A lone tryptophan sits among the acidic side chains and hydrophobic patches of our site, on a metallophosphoesterase from Campylobacter. The binder was a nanobody. Every structure and outcome here was computed, and none was measured in an assay.

The target sequence: MSVYLCSDLHGDFKGFKRLLDKVAFKPNSNKIYILGDIIDRGKENIALLEYIMSLYESGCASVIKGNHELFLERYLRGELSSKQWSAWGGFGTFNELCKLSSHQKARIFDFVSTLPHFIELEAASKPCVLTHAGLMADFLVENNGKISVLKSLQKALNFDEFEFLISPDIHYMSHAELARLDKYLFVGHVPTFQLDINGQNYIIKNEFYTDLDSGSGYSGGRVCALRLDDMKEFYA

The starting nanobody: EVQLVESGGGLVQTGDSLRLSCAASGSNLEFVSTAWFRQAPGKQRELVARVGFDDDTKYADFAKVRFTISRDTAKQTVYLQMSSLRPEDTAVYYCAVLYDHRRYWGQGTQVTVSS

Predicted structure:
């Protein structure tokens, strides 16, 4: 059974379908984890979200909450305006959402409001943690000289869900700090072109974490997948 | 470019109040999250308070009763009202904004609380 990771699809439904074709995704024997930010900026935000919900219901997909799923949730609770959401790329999603029935909106609300913020699994013979943005540097929890990834994520989440989902801090932590992490991380949220010295949109892997946000929704960006079995990269 | 300039720090006595200000430019506070951090000599920087773009506020435990964060989006300014100041509140106070996947920091303003 092959396990795939992707993130930050941002409404690129056609790109996601090409990606599934490129990896020859088999719903009965493969699993895909989506590390959040399914919606906003793209052309087919709600359609992509509903497609992923169907993959989730069939048992072949798992989804981690991103900050754009939080924006949708808060909008539906009346806690975020369409103007505020649009400033973060939500104008298209808002317009698509307004065409739905109350029942369809309720299904979407229940889905995004119950998404986990991180998942632990074993891949490539070691434990790892999947999360949308990564650690918050001011919320690290030490345990026996190491930084506990799970406790650090939980501490940050307990403080502030929004700040947790948008924190860029993992990308600016020192090598000495990263070397103390007790588990490897897979993250999205910050597009790799903002981190790469040459401005390229490839998956970034280092000794301590991998960033899967290949810039979908930005000019020159694309969707990507990582196969955890052998760390092979796929771009669509 | 995002720029943040803190002001309002100074030397005060235990029990006094201070209001810190953070003037922001290059971003719109209506759509971003803003926070105050502090760093005492020889200590790690710590969060004091933050205000979200939806006006939701969060406070560190030491600040919940004595400090209030607020903002004026028309003036593009974030405030930290500090009351009942104690010597342990002595620190450099920094304003910070998360914008476009980066934290931006001001240069800080010194608060010194004497006994």
């Amino acid at each position: 059974m092959s396990v795939y990771l992707c993130s930050d699809l941002h409404g690129d439904f056609k790109g996601f379908k090409r990606l599934l074709d490129k990896v020859a995704f088999k719903p009965n024997s493969n699993k895909i984890y989506i590390l959040g930010d399914i919606i906003d900026r793209g052309k087919e935000n709600i359609a992509l979200l509903e497609y992923i919900m169907s993959l989730y219901e069939s048992g072949c997909a798992s989804v981690i909450k991103g900050n754009h799923e939080l924006f949708l949730e808060r909008y539906l609770r009346g806690e975020l305006s369409s103007k505020q959401w649009s400033a973060w790329g939500g104008f298209g999603t808002f317009n698509e959402l307004c065409k739905l029935s109350s029942h369809q909106k309720a299904r979407i609300f229940d889905f995004v409001s119950t998404l986990p913020h991180f998942i632990e699994l074993e891949a490539a013979s070691k434990p790892c943690v999947l999360t949308h943005a990564g650690l918050m540097a001011d919320f690290l929890v030490e345990n026996n000289g190491k930084i506990s990834v799970l406790k650090s994520l939980q501490k940050a989440l307990n403080f502030d869900e929004f700040e947790f989902l948008i924190s860029p801090d993992i990308h600016y932590m020192s090598h000495a700090e990263l070397a103390r992490l007790d588990k490897y991380l897979f993250v999205g949220h910050v597009p790799t072109f903002q981190l790469d010295i040459n401005g390229q949109n490839y998956i970034i892997k280092n000794e301590f974490y991998t960033d899967l946000d290949s810039g979908s929704g930005y000019s020159g960006g694309r969707v990507c997948a990582l196969r955890l079995d052998d760390m092979k990269e796929f771009y669509a | 470019e995002v720029q943040l300039v803190e002001s309002g720090g100074g030397l005060v006595q235990t029990g006094d109040s201070l209001r810190l200000s953070c003037a922001a430019s290059g971003s719109n506070l209506e759509f971003v999250s803003t926070a105050w951090f502090r760093q005492a000599p020889g200590k790690q920087r710590e969060l004091v308070a933050r205000v979200g773009f939806d006006d939701d506020t969060k406070y560190a435990d030491f600040a919940k009763v004595r400090f209030t964060i607020s903002r004026d989006t028309a003036k593009q300014t974030v405030y930290l009202q500090m009351s009942s100041l104690r010597p342990e509140d002595t620190a450099v106070y920094y304003c910070a904004v998360l914008y476009d996947h980066r934290r931006y920091w001001g240069q800080g303003t010194q608060v010194t609380v004497s006994s």

Numbering runs sequentially along each chain, with no antibody scheme. At the start, that tryptophan, target W88, formed a hydrogen bond with the backbone of binder F31 in CDR1. CDR2 lay against the target's F159 to E163 stretch, CDR3 reached its I166, P168 and H189, and the framework met its D138.

## Trial 1: R103->G

We begin in CDR3 with R103->G, which came out far behind the starting design in the prediction. The arginine had formed a salt bridge with target D169. With glycine, the nanobody could not be placed reliably, so the lost charge pairing is a plausible cause, though a floppier loop could also have contributed.

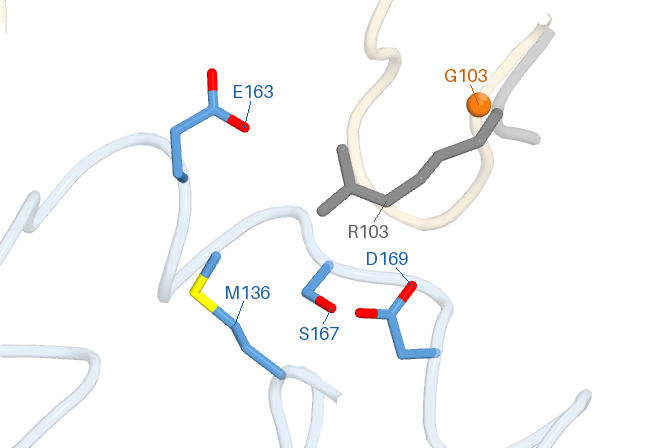
R103->G laid onto the earlier pose near target E163 and D169, with the old side chain gray, the new orange and target residues blue. These views use one predicted model apiece and draw its polar contacts as dashes; a bond that most other predictions lack is treated as absent in the text.

## Trial 2: D54->T + L98->Y

The pair D54->T + L98->Y came out ahead in the prediction and became the best design so far. In CDR2, position 54 gave up a salt bridge with target R74, and threonine only grazed the surface. In CDR3, tyrosine kept leucine's packing on target I166 and P168, reached W88, and hydrogen-bonded to H189 and the I166 backbone. Those additions look attractive, but the swaps came together, so neither can claim the credit.

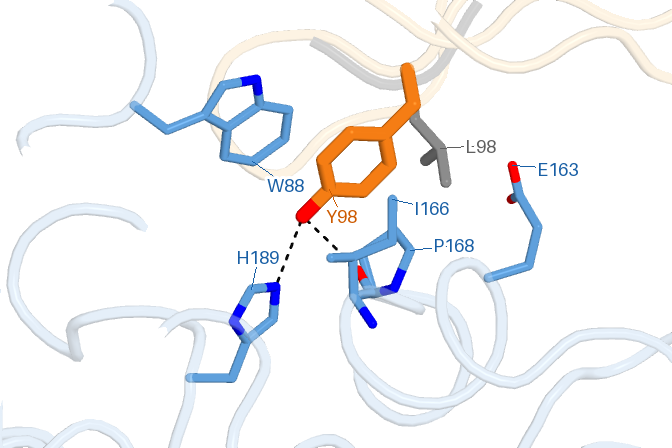
L98->Y beside target W88, I166, P168 and H189.

## Trial 3: K58->V + D100->E

With K58->V + D100->E, the prediction put the variant behind the best design so far. In CDR2, valine still rested on target F159 but lost lysine's hydrogen bond to that residue's backbone. In CDR3, the longer glutamate failed to keep aspartate's hydrogen bond to target Q194. Either loss may have mattered.

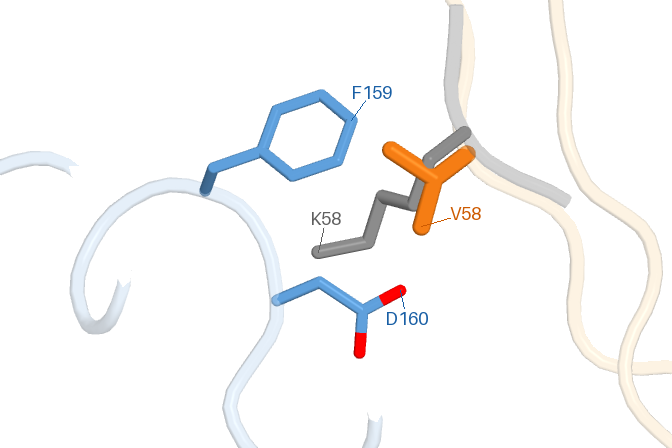
K58->V with target F159 and D160.

## Trial 4: F53->Y + Y98->L

Next, F53->Y + Y98->L came out behind. The binder's F53, in CDR2, had nestled against target L80, Q84, W88 and F162. Tyrosine gained a hydrogen bond to target R74 but packed only against L80 and F162. Meanwhile, returning to leucine at 98 removed that position's hydrogen bonds and its contact with target W88. We cannot divide the cost between the swaps.

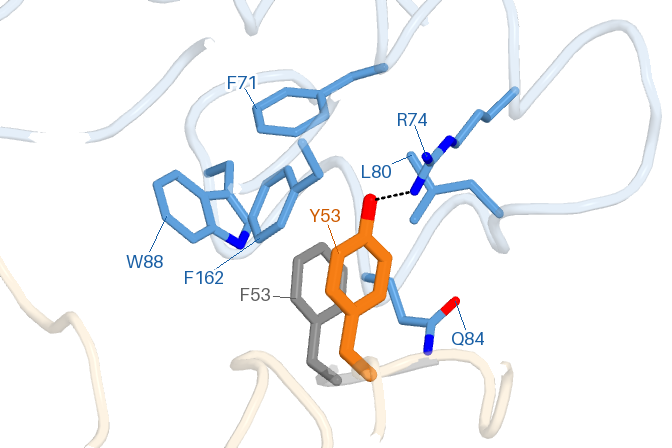
F53->Y among target R74, L80, Q84, W88 and F162.

## Trial 5: F53->L + Y98->D

At the same positions, F53->L + Y98->D fell far behind in the prediction. No trustworthy pose emerged, leaving no new contacts to inspect. Both aromatic rings were gone, and putting a carboxylate beside the target's nonpolar I166 and P168 would probably be costly, since a charge must shed water to sit there.

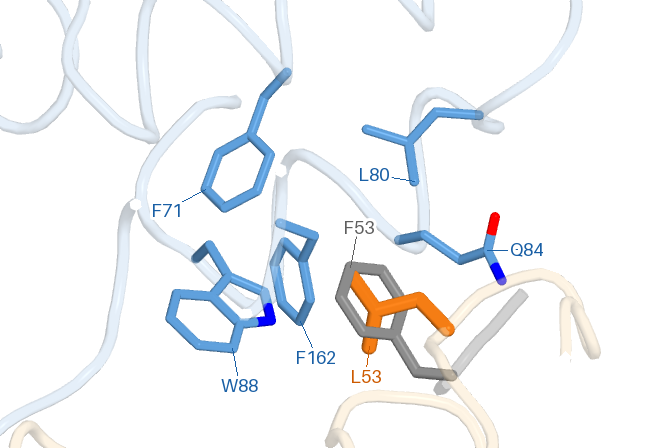
F53->L with target L80, Q84, W88 and F162.

## Trial 6: R103->Q

The single swap R103->Q came out far behind. In the best design so far, this arginine formed salt bridges with target E163 and D169, whereas glutamine merely brushed P168. A polar but neutral side chain thus fared poorly, as glycine had, suggesting that this acidic patch favored arginine's charge and reach.

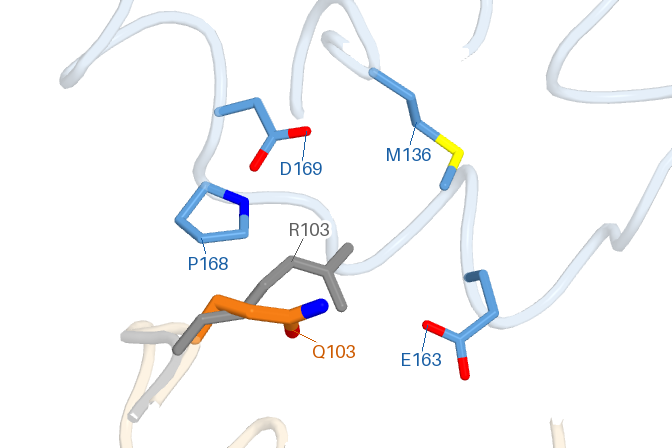
R103->Q near target E163, P168 and D169.

## Trial 7: R50->W

In CDR2, R50->W came out about level in the prediction and was not kept. Arginine's salt bridges with target D160 and E163 gave way to a broad ring lying across F159, D160 and E163. Binder K58 picked up a salt bridge to target D160, while binder S33 lost its hydrogen bond to target E163. The gains and losses seem to have balanced.

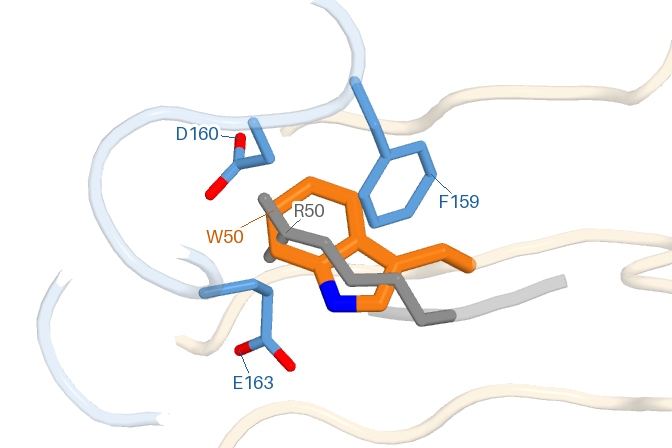
R50->W against target F159, D160 and E163.

## Trial 8: Y59->F + Y98->W

Combining Y59->F + Y98->W left the design far behind in the prediction. Position 59, in CDR2, went from skimming target F159 to having no lasting contact. Tryptophan at 98 still lay on target I166 and P168, but without tyrosine's hydrogen bonds or W88 contact, and binder R103 lost its bridge to target E163. The larger ring may have fitted poorly, though an effect of the swap at 59 cannot be excluded.

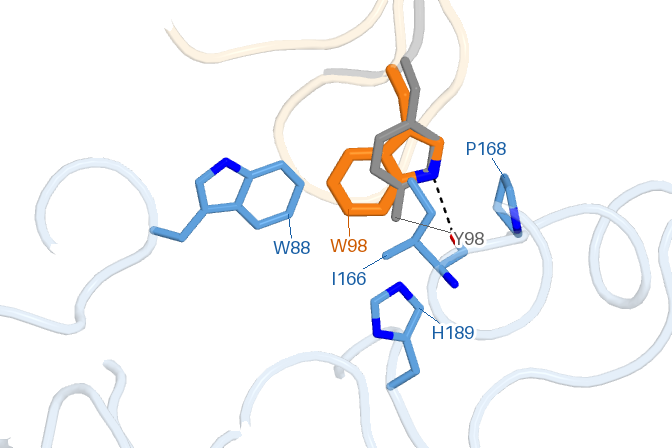
Y98->W beside target W88, I166, P168 and H189.

## Trial 9: H101->R

Further along CDR3, H101->R came out behind. Histidine had fitted against target H189, V190, P191 and Q194, hydrogen-bonding to Q194 and the H189 backbone. Arginine kept the backbone bond but traded Q194 for target Y218, and brought its positive charge near target R41. That repulsion may have outweighed the new contacts.

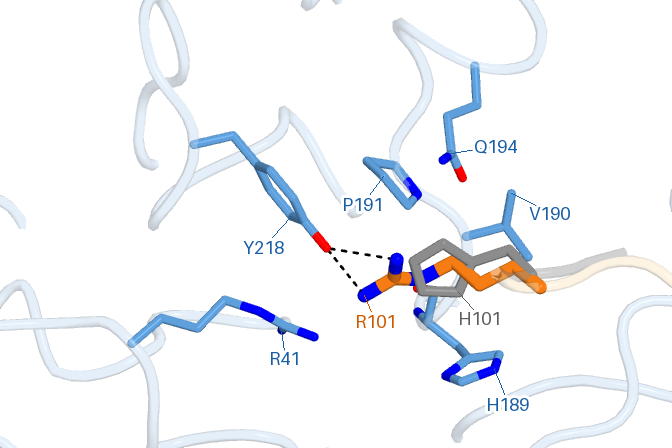
H101->R among target R41, H189, Q194 and Y218.

## Trial 10: Y98->S + R102->L

The prediction placed Y98->S + R102->L, both in CDR3, behind the best design so far. Little serine scarcely reached target W88 and I166, and position 102 was peripheral before and after. Neighboring contacts shifted: binder Y99 found target A87 and W88, binder D100 switched from target Q194 to R41, and binder H101 lost its backbone bond to target H189. Apparently the new contacts did not repay the losses.

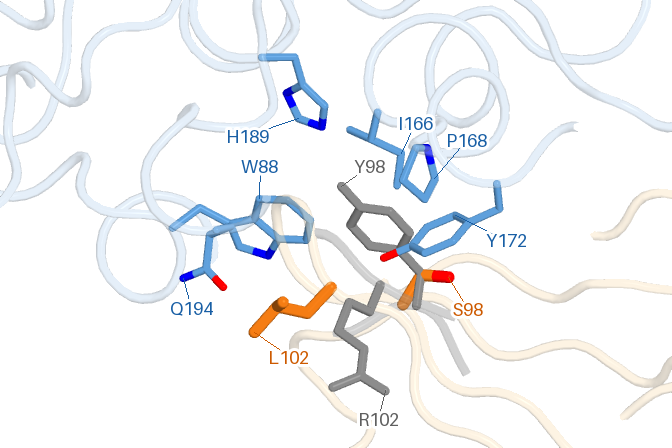
Y98->S + R102->L with target W88, I166, Y172 and Q194.

## Trial 11: Y98->I

On its own, Y98->I came out ahead in the prediction and was carried forward with T54. Isoleucine kept the packing on target I166 and P168 while giving up tyrosine's hydrogen bonds and W88 contact. Elsewhere, binder F37 settled against target D138 and binder R50 against target F159, although binder R103 lost its bridge to target E163.

So tyrosine's hydrogen bonds were dispensable. A compact, branched hydrocarbon may simply suit this patch, but leucine and tryptophan had touched the same residues, so contacts alone do not explain the gain.

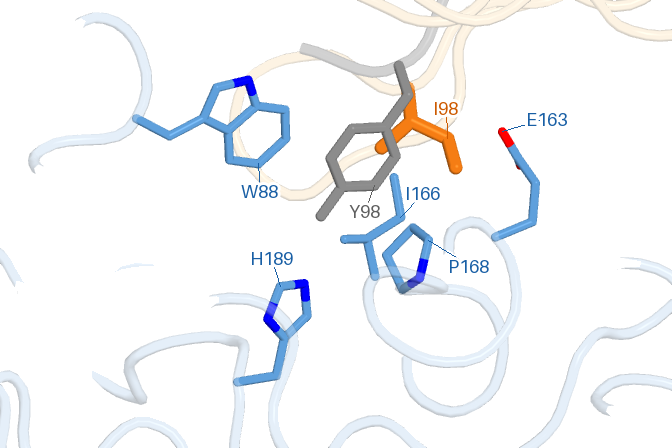
Y98->I beside target W88, I166, P168 and H189.

## Trial 12: R50->W

Tried with I98 in place, R50->W came out ahead and gave a new best design so far. Tryptophan covered target F159, D160 and E163, this time also hydrogen-bonding to E163, which binder S33 ceased to do. Binder K58 again paired with target D160, and the framework's L47 gained contact with target F139.

Why did the same swap fare differently? In trial 7, arginine had been bridging both target D160 and E163, while here it bridged only D160. There was probably less to lose, which shows how a swap's value can depend on its surroundings.

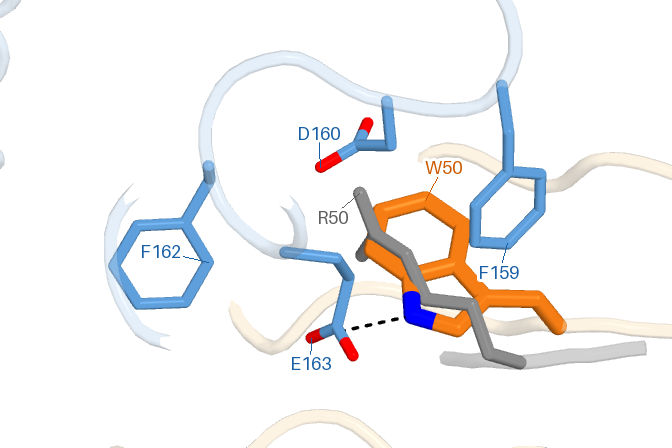
R50->W with target F159, D160, F162 and E163.

## Trial 13: F53->M

F53->M finished roughly even in the prediction, and phenylalanine stayed. Methionine preserved the packing on target L80 and F162, and exchanged packing on Q84 for a hydrogen bond from its own backbone. A flexible hydrophobic chain could apparently stand in for the ring.

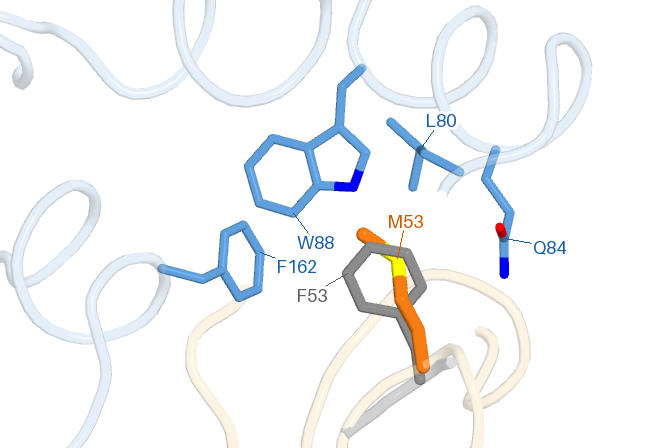
F53->M among target L80, Q84, W88 and F162.

## Trial 14: T54->R

Next door, T54->R came out neither ahead nor behind, and was not adopted. Threonine had only skirted target E79, L80 and Q84, while arginine approached the like charge of target R74. Binder F53 gained contact with target W88, but binder F31 and W50 lost hydrogen bonds. Perhaps this position was exposed enough for water to soften the repulsion.

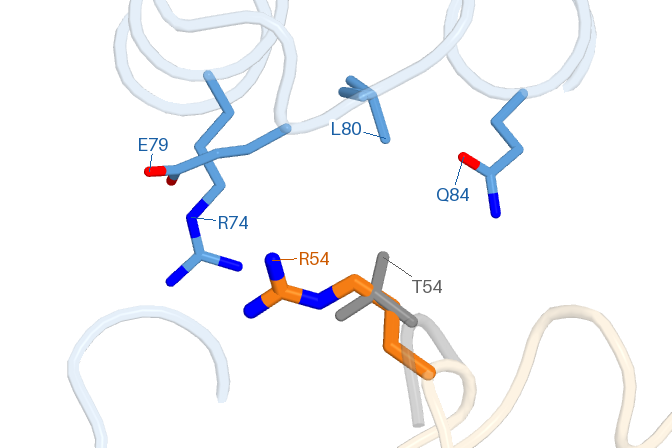
T54->R near target R74, E79, L80 and Q84.

## Trial 15: H101->V

For H101->V, the prediction was essentially a tie, so histidine remained. Valine lost histidine's hydrogen bonds but still leaned on target V190 and Q194, and its backbone bonded to target Y172. Binder F31 and F53 also gained packing on target W88. Histidine therefore seems replaceable, with a small neutral residue tolerated better than arginine had been.

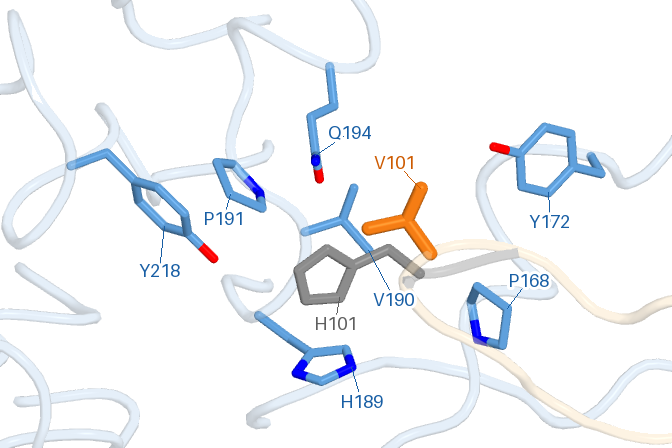
H101->V with target Y172, H189, V190 and Q194.

## Trial 16: I98->N

The swap I98->N came out far behind in the prediction. Where isoleucine had packed against target I166 and P168, asparagine made only glancing contact with them and with E163. Because the side chains are similar in size, this points to hydrophobic character as what the patch favored.

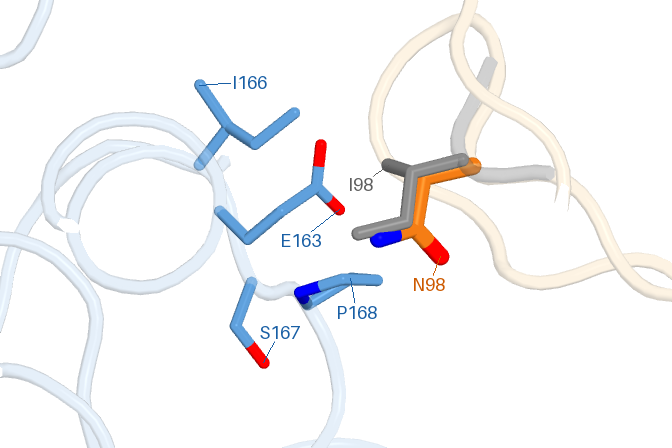
I98->N beside target E163, I166 and P168.

## What the predictions favor

The best design overall came from trial 12. It carried R50->W + D54->T + L98->I and came out far ahead of the start in the prediction, with a confidently modelled interface.

Its sequence: EVQLVESGGGLVQTGDSLRLSCAASGSNLEFVSTAWFRQAPGKQRELVAWVGFTDDTKYADFAKVRFTISRDTAKQTVYLQMSSLRPEDTAVYYCAVIYDHRRYWGQGTQVTVSS

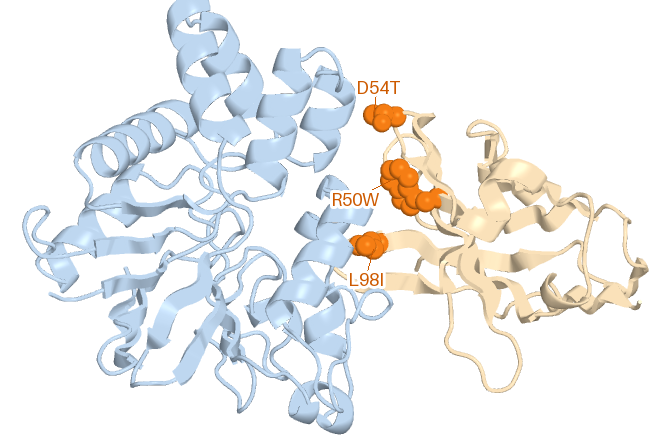
The whole final complex, with the target pale blue, the binder pale orange and side chains that differ from the start as orange spheres.

What, then, does this target want from a binder? The predictions favor a CDR3 with arginine at 103, facing target D169, and a compact hydrophobic residue at 98, against target I166 and P168. With isoleucine there, they favor tryptophan at binder position 50, spread over target F159, D160 and E163, while binder K58 supplies the neighboring positive charge. Binder E30, F31 and R45 also lined the interface, but were never varied.

There was more freedom at binder position 53, where phenylalanine or methionine covered target L80 and F162, at 101, which accepted histidine or valine, and at 54, which accepted threonine or arginine. For predicted binding, the things to avoid are removing the charge at 103, putting a small polar residue at 98, and placing arginine at 101 near target R41. Aspartate or tryptophan at 98, and disturbing the hydrogen bonds of binder K58 and D100, also look unfavorable, though that evidence came only from paired swaps.